A site that mixes charged and nonpolar groups poses two problems for a binder: its charges must be paired or left in water, and its nonpolar patches must be covered by side chains of the right shape. The site considered here, on 6-carboxy-5,6,7,8-tetrahydropterin synthase from a Deltaproteobacteria bacterium, presented arginines, a lysine and glutamates around an isoleucine, a proline and a tryptophan. The binder was an antibody Fv. All structures and binding outcomes described here were computed, not measured.

Target sequence: MIWLTVRFSFEAAHERPEGPQRCRNLHGHGYKLFVTVGGDGGDPLEPDGVRRIVEAHVLRALHNRNLNEILPDVSLEGVTRWIWGRLRGKIPCLWEIRLFETPDVCIAYRGEGDGGNPTAGLTPPAPTIPSTPQG

Starting design: VH: EVQLQQSGPELVKPGASVKMSCKASGYTDDDLYIHWVKQKPGQGLEWIGFIDVPVGGAKYNEKFKGKATLTSDKSSSTAYMELSSLTSKDSAVYYCARTRRPLSEDSYWGQGTTLTVSS VL: DVLMTQTPLSLPVSLGDQASISCRSSQSLVRSGGDNNLEWYLQKPGQSPKLLIYKASNRESGVPDRFSGSGSGTDFTLKISRVEAEDLGVYYCFQGLRLRGTFGGGTKLEIK

This is the structural model for those sequences.
Amino acid sequence: MIWLTVRFSFEAAHERPEGPQRCRNLHGHGYKLFVTVGGDGGDPLEPDGVRRIVEAHVLRALHNRNLNEILPDVSLEGVTRWIWGRLRGKIPCLWEIRLFETPDVCIAYRGEGDGGNPTAGLTPPAPTIPSTPQG
Amino acid sequence: EVQLQQSGPELVKPGASVKMSCKASGYTDDDLYIHWVKQKPGQGLEWIGFIDVPVGGAKYNEKFKGKATLTSDKSSSTAYMELSSLTSKDSAVYYCARTRRPLSEDSYWGQGTTLTVSS
Amino acid sequence: DVLMTQTPLSLPVSLGDQASISCRSSQSLVRSGGDNNLEWYLQKPGQSPKLLIYKASNRESGVPDRFSGSGSGTDFTLKISRVEAEDLGVYYCFQGLRLRGTFGGGTKLEIK
């Protein structure tokens, strides 16, 4: 069983009017998005195919944008669910997405209960962050 | 041709709940945000909220929090609105609409659903 | 919450007159891309609302060129250069900034 993970980065801004005063102003994040596909269904999708779909349906919409004008919930969970909704049905064997808002915090989402993840009981290896070469 | 088809008129008693529907047909665009709008007889338009049909995420006018609940069924491209604890003040025509927004240039309105709340 | 104020509430005109309807918002409606998030709708008696103008000044397909929208930020105007009988109804401005909508109170355009 083979899983493929493709990593993406995008910059976006948001504000949280109900949050602390310093978070009520527009501020930006460098998001890291990991998209994992495979491992029990049909033909594997190549990395370039995953890349084209994510760029067309996620990055074009979110990169360099004010998220408050695009999504109903601009929290990390809200952005993650929105991304899943845009990729489900377009990427064969979509297994999981992980979204980092900061280096320390991510949300993983596997489409629980929506019928889009036939391998929800299986746990693919966690995505690894490329190592810095040791000198 | 894009169409929004709303469910038929409702006559209900005070204290009950009602659930009405809005089905989109004519295309399968991922960006299906459905807005709900109230109009009492002889009065203006009042925005209730919207739902992102593929995701189920919704946003509400504060006046309707606790009164209206928006849900969706992605597989049938249908948005639902449930109104609870009905009173005569809820008697109105309710429209669903796909209004213009950053991800869509289209604007389409349903035919409206008439709700009458009477004892 | 963004408040939308329309004036006048009622606008009696003769056929062929110019009509002007004002909409003022409590906050700027400019989006991050520079567009104004303001729309104008017409609701004729017994009908659903119909979009006339989007992004403050762009006419929707099929809308006659006698309708024009202008303004930016917080102050917006809809003009009808020569009113025809088919233009009767209630006009609403609408904003949807940050995916939270607000309608103006409406302006009834009526003959005489």
């Amino acid at each position: 069983m083979i899983w493929l993970t493709v990593r993406f980065s995008f910059e976006a801004a948001h504000e949280r009017p109900e949050g602390p005063q310093r978070c009520r102003n527009l501020h930006g994040h460098g998001y890291k998005l990991f998209v994992t596909v495979g491992g029990d269904g049909g033909d594997p999708l190549e990395p370039d195919g995953v890349r084209r779909i994510v760029e067309a349906h996620v990055l074009r919409a979110l990169h360099n944008r004010n998220l408050n004008e695009i999504l109903p919930d601009v929290s990390l969970e809200g952005v993650t669910r929105w991304i899943w909704g845009r990729l489900r049905g377009k990427i064969p064997c979509l297994w999981e997405i992980r979204l980092f808002e900061t280096p320390d915090v991510c949300i993983a989402y596997r489409g629980e209960g929506d019928g889009g993840n036939p391998t929800a009981g299986l746990t693919p290896p966690a995505p690894t962050i490329p190592s810095t070469p040791q000198g | 041709e894009v169409q929004l088809q709303q469910s038929g008129p409702e006559l209900v008693k005070p204290g009950a709940s009602v659930k009405m529907s809005c089905k989109a047909s004519g295309y399968t665009d991922d960006d299906l945000y459905i807005h709900w709008v109230k109009q009492k007889p002889g009065q203006g338009l009042e925005w209730i909220g919207f739902i992102d049909v593929p995701v189920g995420g919704a946003k509400y006018n504060e006046k309707f929090k606790g009164k209206a609940t928006l849900t969706s069924d992605k597989s049938s491209s249908t948005a639902y609105m449930e109104l609870s604890s009905l009173t005569s003040k809820d008697s109105a025509v309710y429209y669903c609409a796909r209004t213009r927004r950053p991800l869509s240039e289209d604007s389409y309105w349903g035919q409206g659903t008439t709700l009458t709340v009477s004892s | 919450d963004v408040l939308m104020t329309q004036t006048p509430l009622s606008l009696p005109v003769s056929l062929g007159d110019q009509a002007s309807i004002s909409c003022r918002s409590s906050q700027s409606l400019v989006r991050s891309g520079g567009d104004n998030n303001l729309e104008w709708y017409l609701q004729k008696p017994g009908q659903s609302p119909k979009l006339l103008i989007y992004k403050a000044s762009n006419r929707e397909s099929g809308v006659p060129d006698r309708f024009s929208g202008s303004g930016s930020g917080t102050d917006f105007t809809l003009k009808i250069s020569r009113v025809e009988a088919e233009d009767l109804g209630v006009y609403y401005c609408f904003q949807g900034l940050r995916l939270r909508g607000t309608f103006g109170g409406g302006t009834k355009l009526e003959i005489k």

Heavy- and light-chain residues carry the prefixes H: and L:, and target residues carry none. Numbering runs sequentially along each chain and follows no antibody scheme.

In the starting model, H:D31 and H:D52 formed salt bridges with R86, and H:D30 with K90. H:Y33 hydrogen-bonded to W82 and the backbone of I70, while H:F50 lay against P72. From the light chain, L:L99 covered the stretch from E69 to P72, L:S32 hydrogen-bonded to E69, and L:R98 paired with E15. Each variant was built on the best design so far and compared with it.

The first variant, H:L103W/L:R31K, ranked far lower than the start. H:L103 in CDR-H3 had rested on A61, and L:R31 in CDR-L1 on E69, but the variant could not be placed reliably on the target. Lysine preserves the charge whereas tryptophan adds considerable bulk, so crowding was a plausible cause, although the two substitutions were not separated.

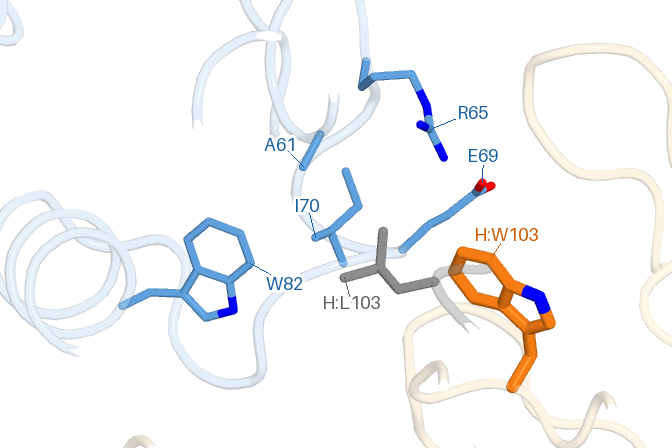
H:L103W near A61, I70 and W82, with the variant overlaid on the earlier pose; in the close-ups, old side chains are gray, new ones orange and target residues blue. Each close-up shows one of several predicted models, with close polar atoms joined by dashes; some don't hold up in repeat predictions, and the text doesn't count them.

H:F50W/L:L99F was strongly disfavored by the calculation. Both original residues, in CDR-H2 and CDR-L3 respectively, had touched P72, and no dependable pose remained. Enlarging two side chains that converge on one proline may have overfilled the space.

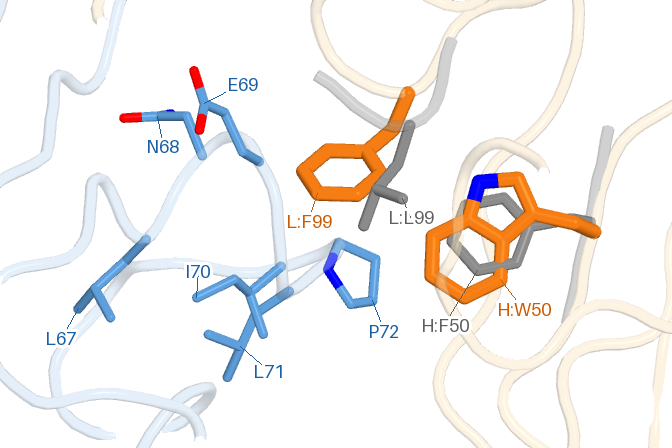
L:L99F and H:F50W with the target segment from L67 to P72.

H:F50Y/H:G57I was predicted to impair binding severely. H:F50 had contacted P72 and H:G57 had only grazed it; with an added hydroxyl on one and a branched side chain on the other, the binding mode became uncertain. Either could have obstructed the approach to the proline.

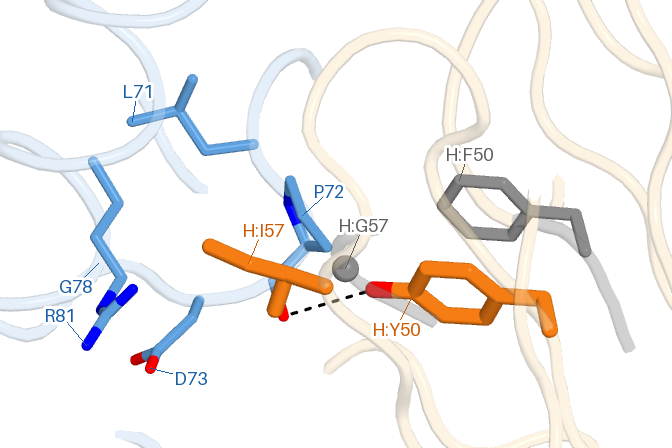
H:G57I and H:F50Y near P72, D73 and R81.

The single substitution L:R31L was superior by the score and was carried forward. Leucine lay against E69, as arginine had. Since the arginine had made no salt bridge there, its useful part was probably its hydrocarbon stem, and leucine could offer similar packing without a charge to desolvate.

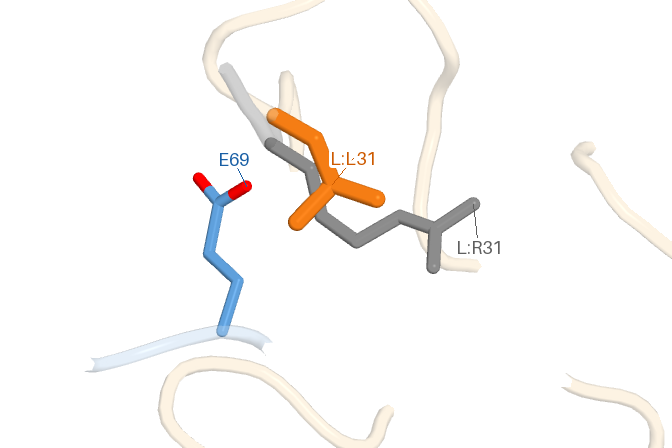
L:R31L beside E69.

With H:S107I, the design ranked far lower and lost its well-defined pose. This CDR-H3 serine had made no persistent contact with the target, so the contacts offered no explanation. An indirect effect on loop conformation was possible.

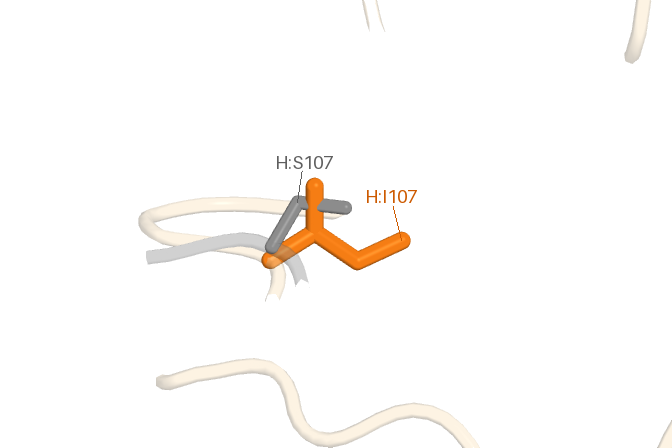
H:S107I, with no target residue near enough to be drawn.

H:A58V/L:L99P was predicted to weaken binding greatly, and no reliable complex emerged. H:A58 in CDR-H2 had no lasting target contact, whereas L:L99 had spanned E69 to P72. Proline shortens the side chain and constrains the backbone, which made it the likelier cause, though the valine could have contributed.

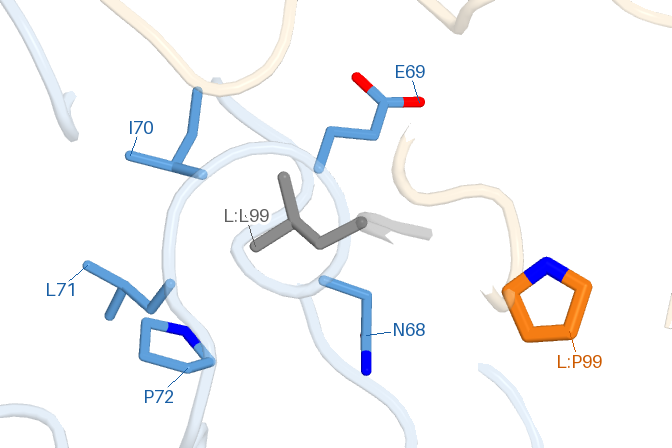
L:L99P near N68 to P72, with the variant overlaid on the earlier pose.

The calculation favored H:D31S/L:G96N, which became the best design so far. In CDR-H1, serine gave up the aspartate's salt bridge to R86 and only brushed that residue. Neighboring H:D30 gained a bridge to R86, H:D52 lost its own, and H:R101 acquired a hydrogen bond to the E69 backbone. Position L:96, in CDR-L3, had no steady target contact before or after. Thinning a crowded cluster of carboxylates may have allowed better pairing, but neither substitution could be credited alone.

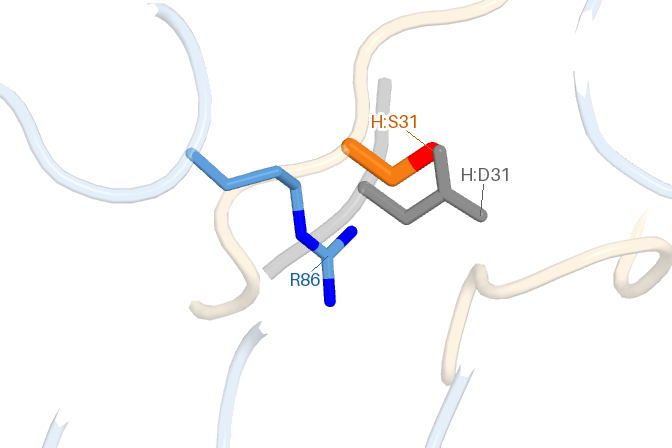
H:D31S beside R86.

L:L97V left the ranking essentially unchanged and was not retained. The CDR-L3 leucine had skimmed E69, and valine skimmed both N68 and E69, while L:L99 lost contact with P72. So marginal a position apparently tolerated either aliphatic residue.

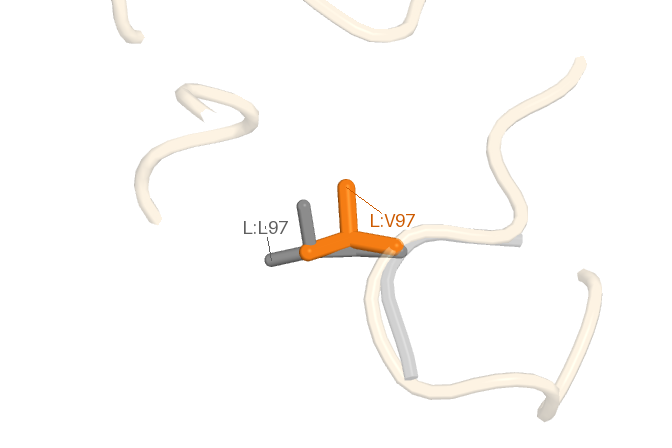
L:L97V, with no target residue in drawing range.

H:P102L/L:L99N was markedly inferior by the score, with no trustworthy pose. H:P102 in CDR-H3 had lain against I70, which L:L99 also covered. Freeing the proline's backbone and replacing leucine with a polar amide could each have disturbed this shared nonpolar contact.

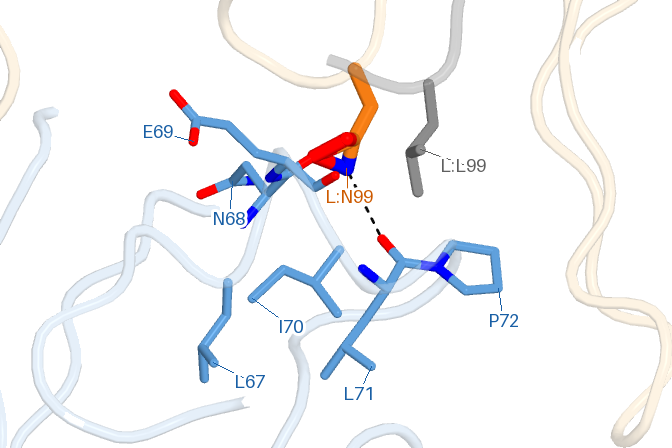
L:L99N with target residues L67 to P72.

On its own, L:L99K was predicted to impair binding sharply. The leucine's packing along E69, I70, L71 and P72 gave way to an uncertain placement of the whole antibody. Despite the nearby glutamate, a flexible, charged side chain seemed a poor replacement for a compact hydrophobic one. This variant showed that altering L:L99 was sufficient to lose the modelled pose.

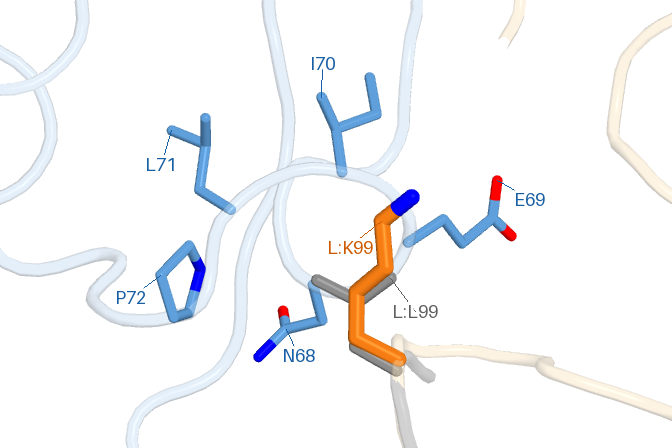
L:L99K near N68 to P72, with the variant superposed on the earlier pose.

L:R98Y ranked lower than the best design so far. Tyrosine at this CDR-L3 position exchanged the salt bridge with E15 for a hydrogen bond and packed against E15, P17 and N68. Although L:L31 also reached N68, L:S32 lost its hydrogen bonds to N66 and E69. The added packing apparently did not repay the loss of the ion pair and the neighboring polar network.

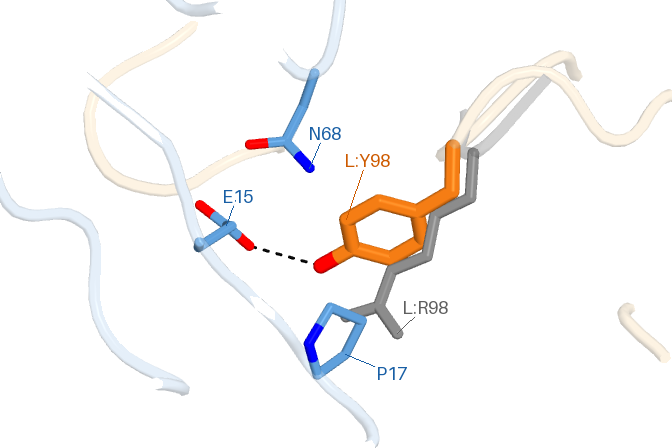
L:R98Y with E15, P17 and N68, the previous binder overlaid on the new pose.

The triple substitution H:G57A/L:G33N/L:N37S was predicted to strengthen binding, and all three changes were kept. Alanine turned a glancing contact with P72 into packing, and asparagine in CDR-L1 did the same at R65. Position L:37 stayed out of steady contact. Modest side chains in place of glycines may have filled small gaps and steadied the loops, though their individual shares were unknown. A methyl group at H:57 thus fitted where isoleucine, alongside H:F50Y, had given no clear pose.

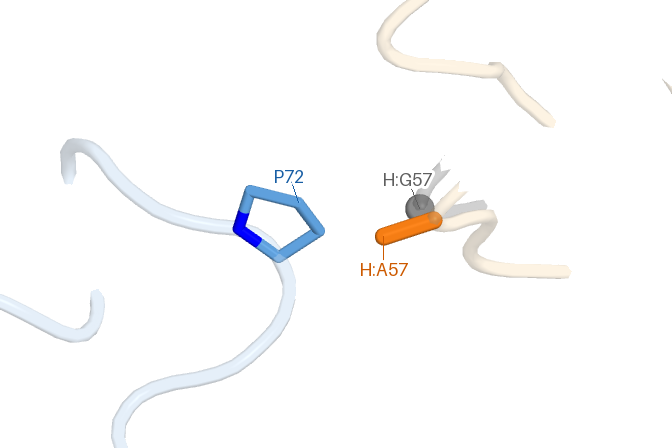
H:G57A beside P72.

L:N33D was about equal by the score, so asparagine stayed. Aspartate preserved the packing on R65 and added a salt bridge to it, and H:D30 gained packing against K90. The new ion pair may have returned little more than the cost of desolvating its charges.

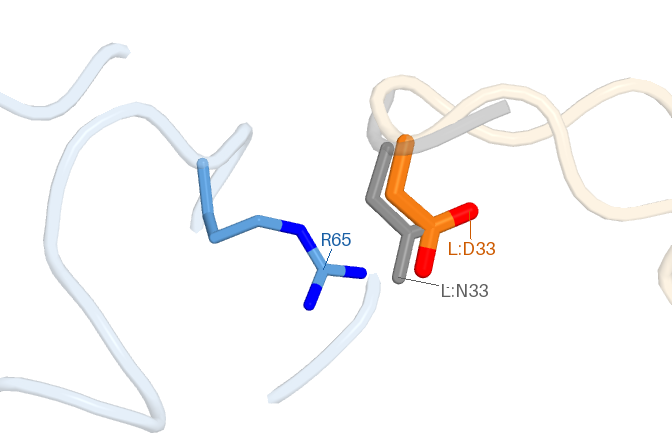
L:N33D beside R65.

The calculation heavily disfavored H:P54I/L:R98N/L:L99G and found no convincing pose. H:P54 in CDR-H2 had lacked a stable target contact, but L:R98 had engaged E15 and N68, and L:L99 the E69 to P72 stretch. Removing both the positive charge and the hydrophobic side chain from CDR-L3 was a reasonable explanation, with the role of H:P54I unresolved.

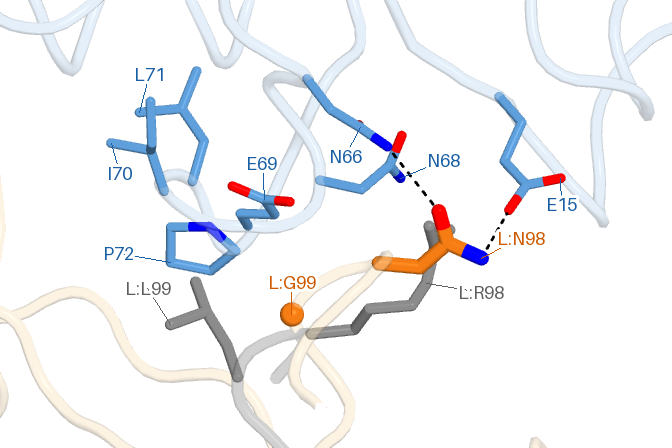
L:R98N and L:L99G near E15 and N68 to P72.

L:S32P/L:L97N was predicted to weaken binding. The CDR-L1 serine had hydrogen-bonded to R65, E69 and the N66 backbone; proline, with neither a hydroxyl nor a backbone NH, merely brushed N66. Asparagine at L:97 remained as peripheral to E69 as leucine. H:R101 traded its hydrogen bond to the E69 backbone for a salt bridge with that residue and moved away from R65, L:R98 gained a backbone hydrogen bond to E69, and H:K59 left P72. The loss of the serine's network was the most likely reason for the decline.

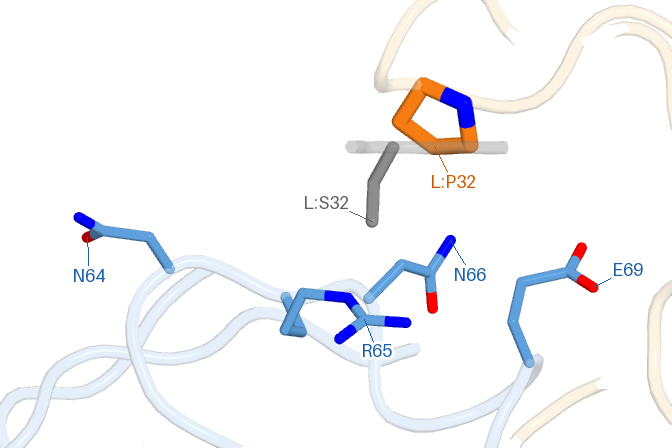
L:S32P among N64, R65, N66 and E69.

H:F50H/H:R101S ranked much lower. The smaller, more polar histidine scarcely reached P72, where phenylalanine had packed. In CDR-H3, serine removed the arginine's unfavorable proximity to R65, but also its hydrogen bond to the E69 backbone, and made no lasting contact in return. Both positions therefore gave up interactions, and either could have driven the result.

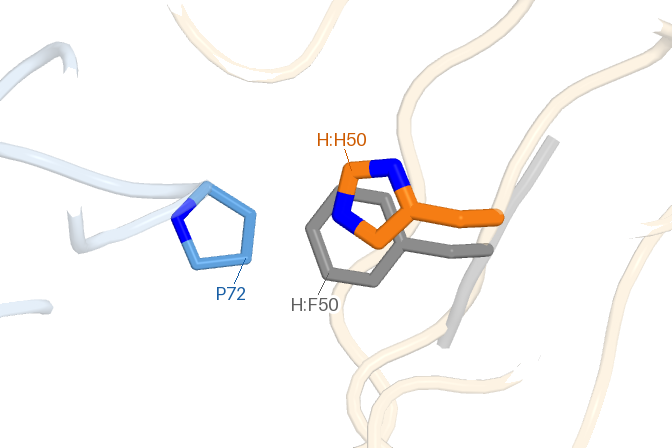
H:F50H beside P72.

H:L32F/H:R101P was predicted to improve binding and was adopted. Proline likewise shed the repulsion from R65 and the hydrogen bond to E69 but, unlike serine, packed against W82. Phenylalanine in CDR-H1 lightly touched R86, where leucine had made no steady contact. Nearby, H:D29 took over the K90 salt bridge from H:D30, which paired with R88, and H:S31 settled against R86, while H:L103 lost its packing on I70 and W82. A proline ring suits an indole surface, but the gain could be assigned only to the pair.

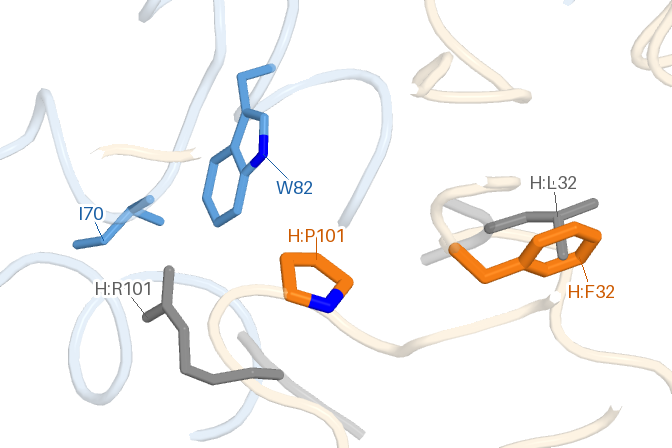
H:R101P and H:L32F with I70 and W82, the previous binder overlaid on the new pose.

This last variant was the best design overall. It ranked far higher than the start, had a confidently predicted interface, and carried H:D31S/H:L32F/H:G57A/H:R101P/L:R31L/L:G33N/L:N37S/L:G96N.

Final design: VH: EVQLQQSGPELVKPGASVKMSCKASGYTDDSFYIHWVKQKPGQGLEWIGFIDVPVGAAKYNEKFKGKATLTSDKSSSTAYMELSSLTSKDSAVYYCARTRPPLSEDSYWGQGTTLTVSS VL: DVLMTQTPLSLPVSLGDQASISCRSSQSLVLSNGDNSLEWYLQKPGQSPKLLIYKASNRESGVPDRFSGSGSGTDFTLKISRVEAEDLGVYYCFQNLRLRGTFGGGTKLEIK

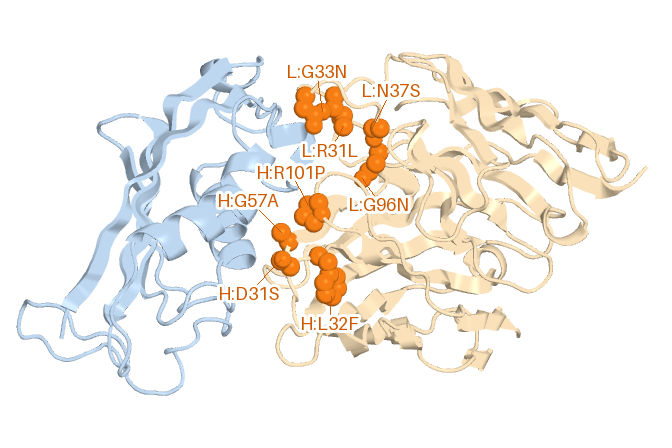
The final complex, with the target in pale blue, the binder in pale orange and side chains that differ from the start as orange spheres.

Taken together, the predictions favored a closely fitted nonpolar center over I70, P72 and W82. This comprised leucine at L:99, phenylalanine at H:50, a small alanine at H:57 and prolines at H:101 and H:102, with H:Y33 supplying hydrogen bonds to W82 and the I70 backbone. On one flank, the preferred design offered arginine at L:98 to E15, serine at L:32 to R65, N66 and E69, leucine at L:31 to E69, and asparagine at L:33 to R65, where aspartate served equally well. On the other, aspartates at H:29, H:30 and H:52 met K90, R88 and R86, with a neutral serine at H:31.

The calculations argued against replacing L:L99 or H:F50, since every variant that did so ranked far lower, although only L:L99K was tested alone. They also disfavored losing L:R98, a variant with proline at L:32, and isoleucine at H:107 despite its lack of an evident interface role. Close packing and preserved hydrogen bonds were generally better guides to predicted binding than added bulk or an extra salt bridge.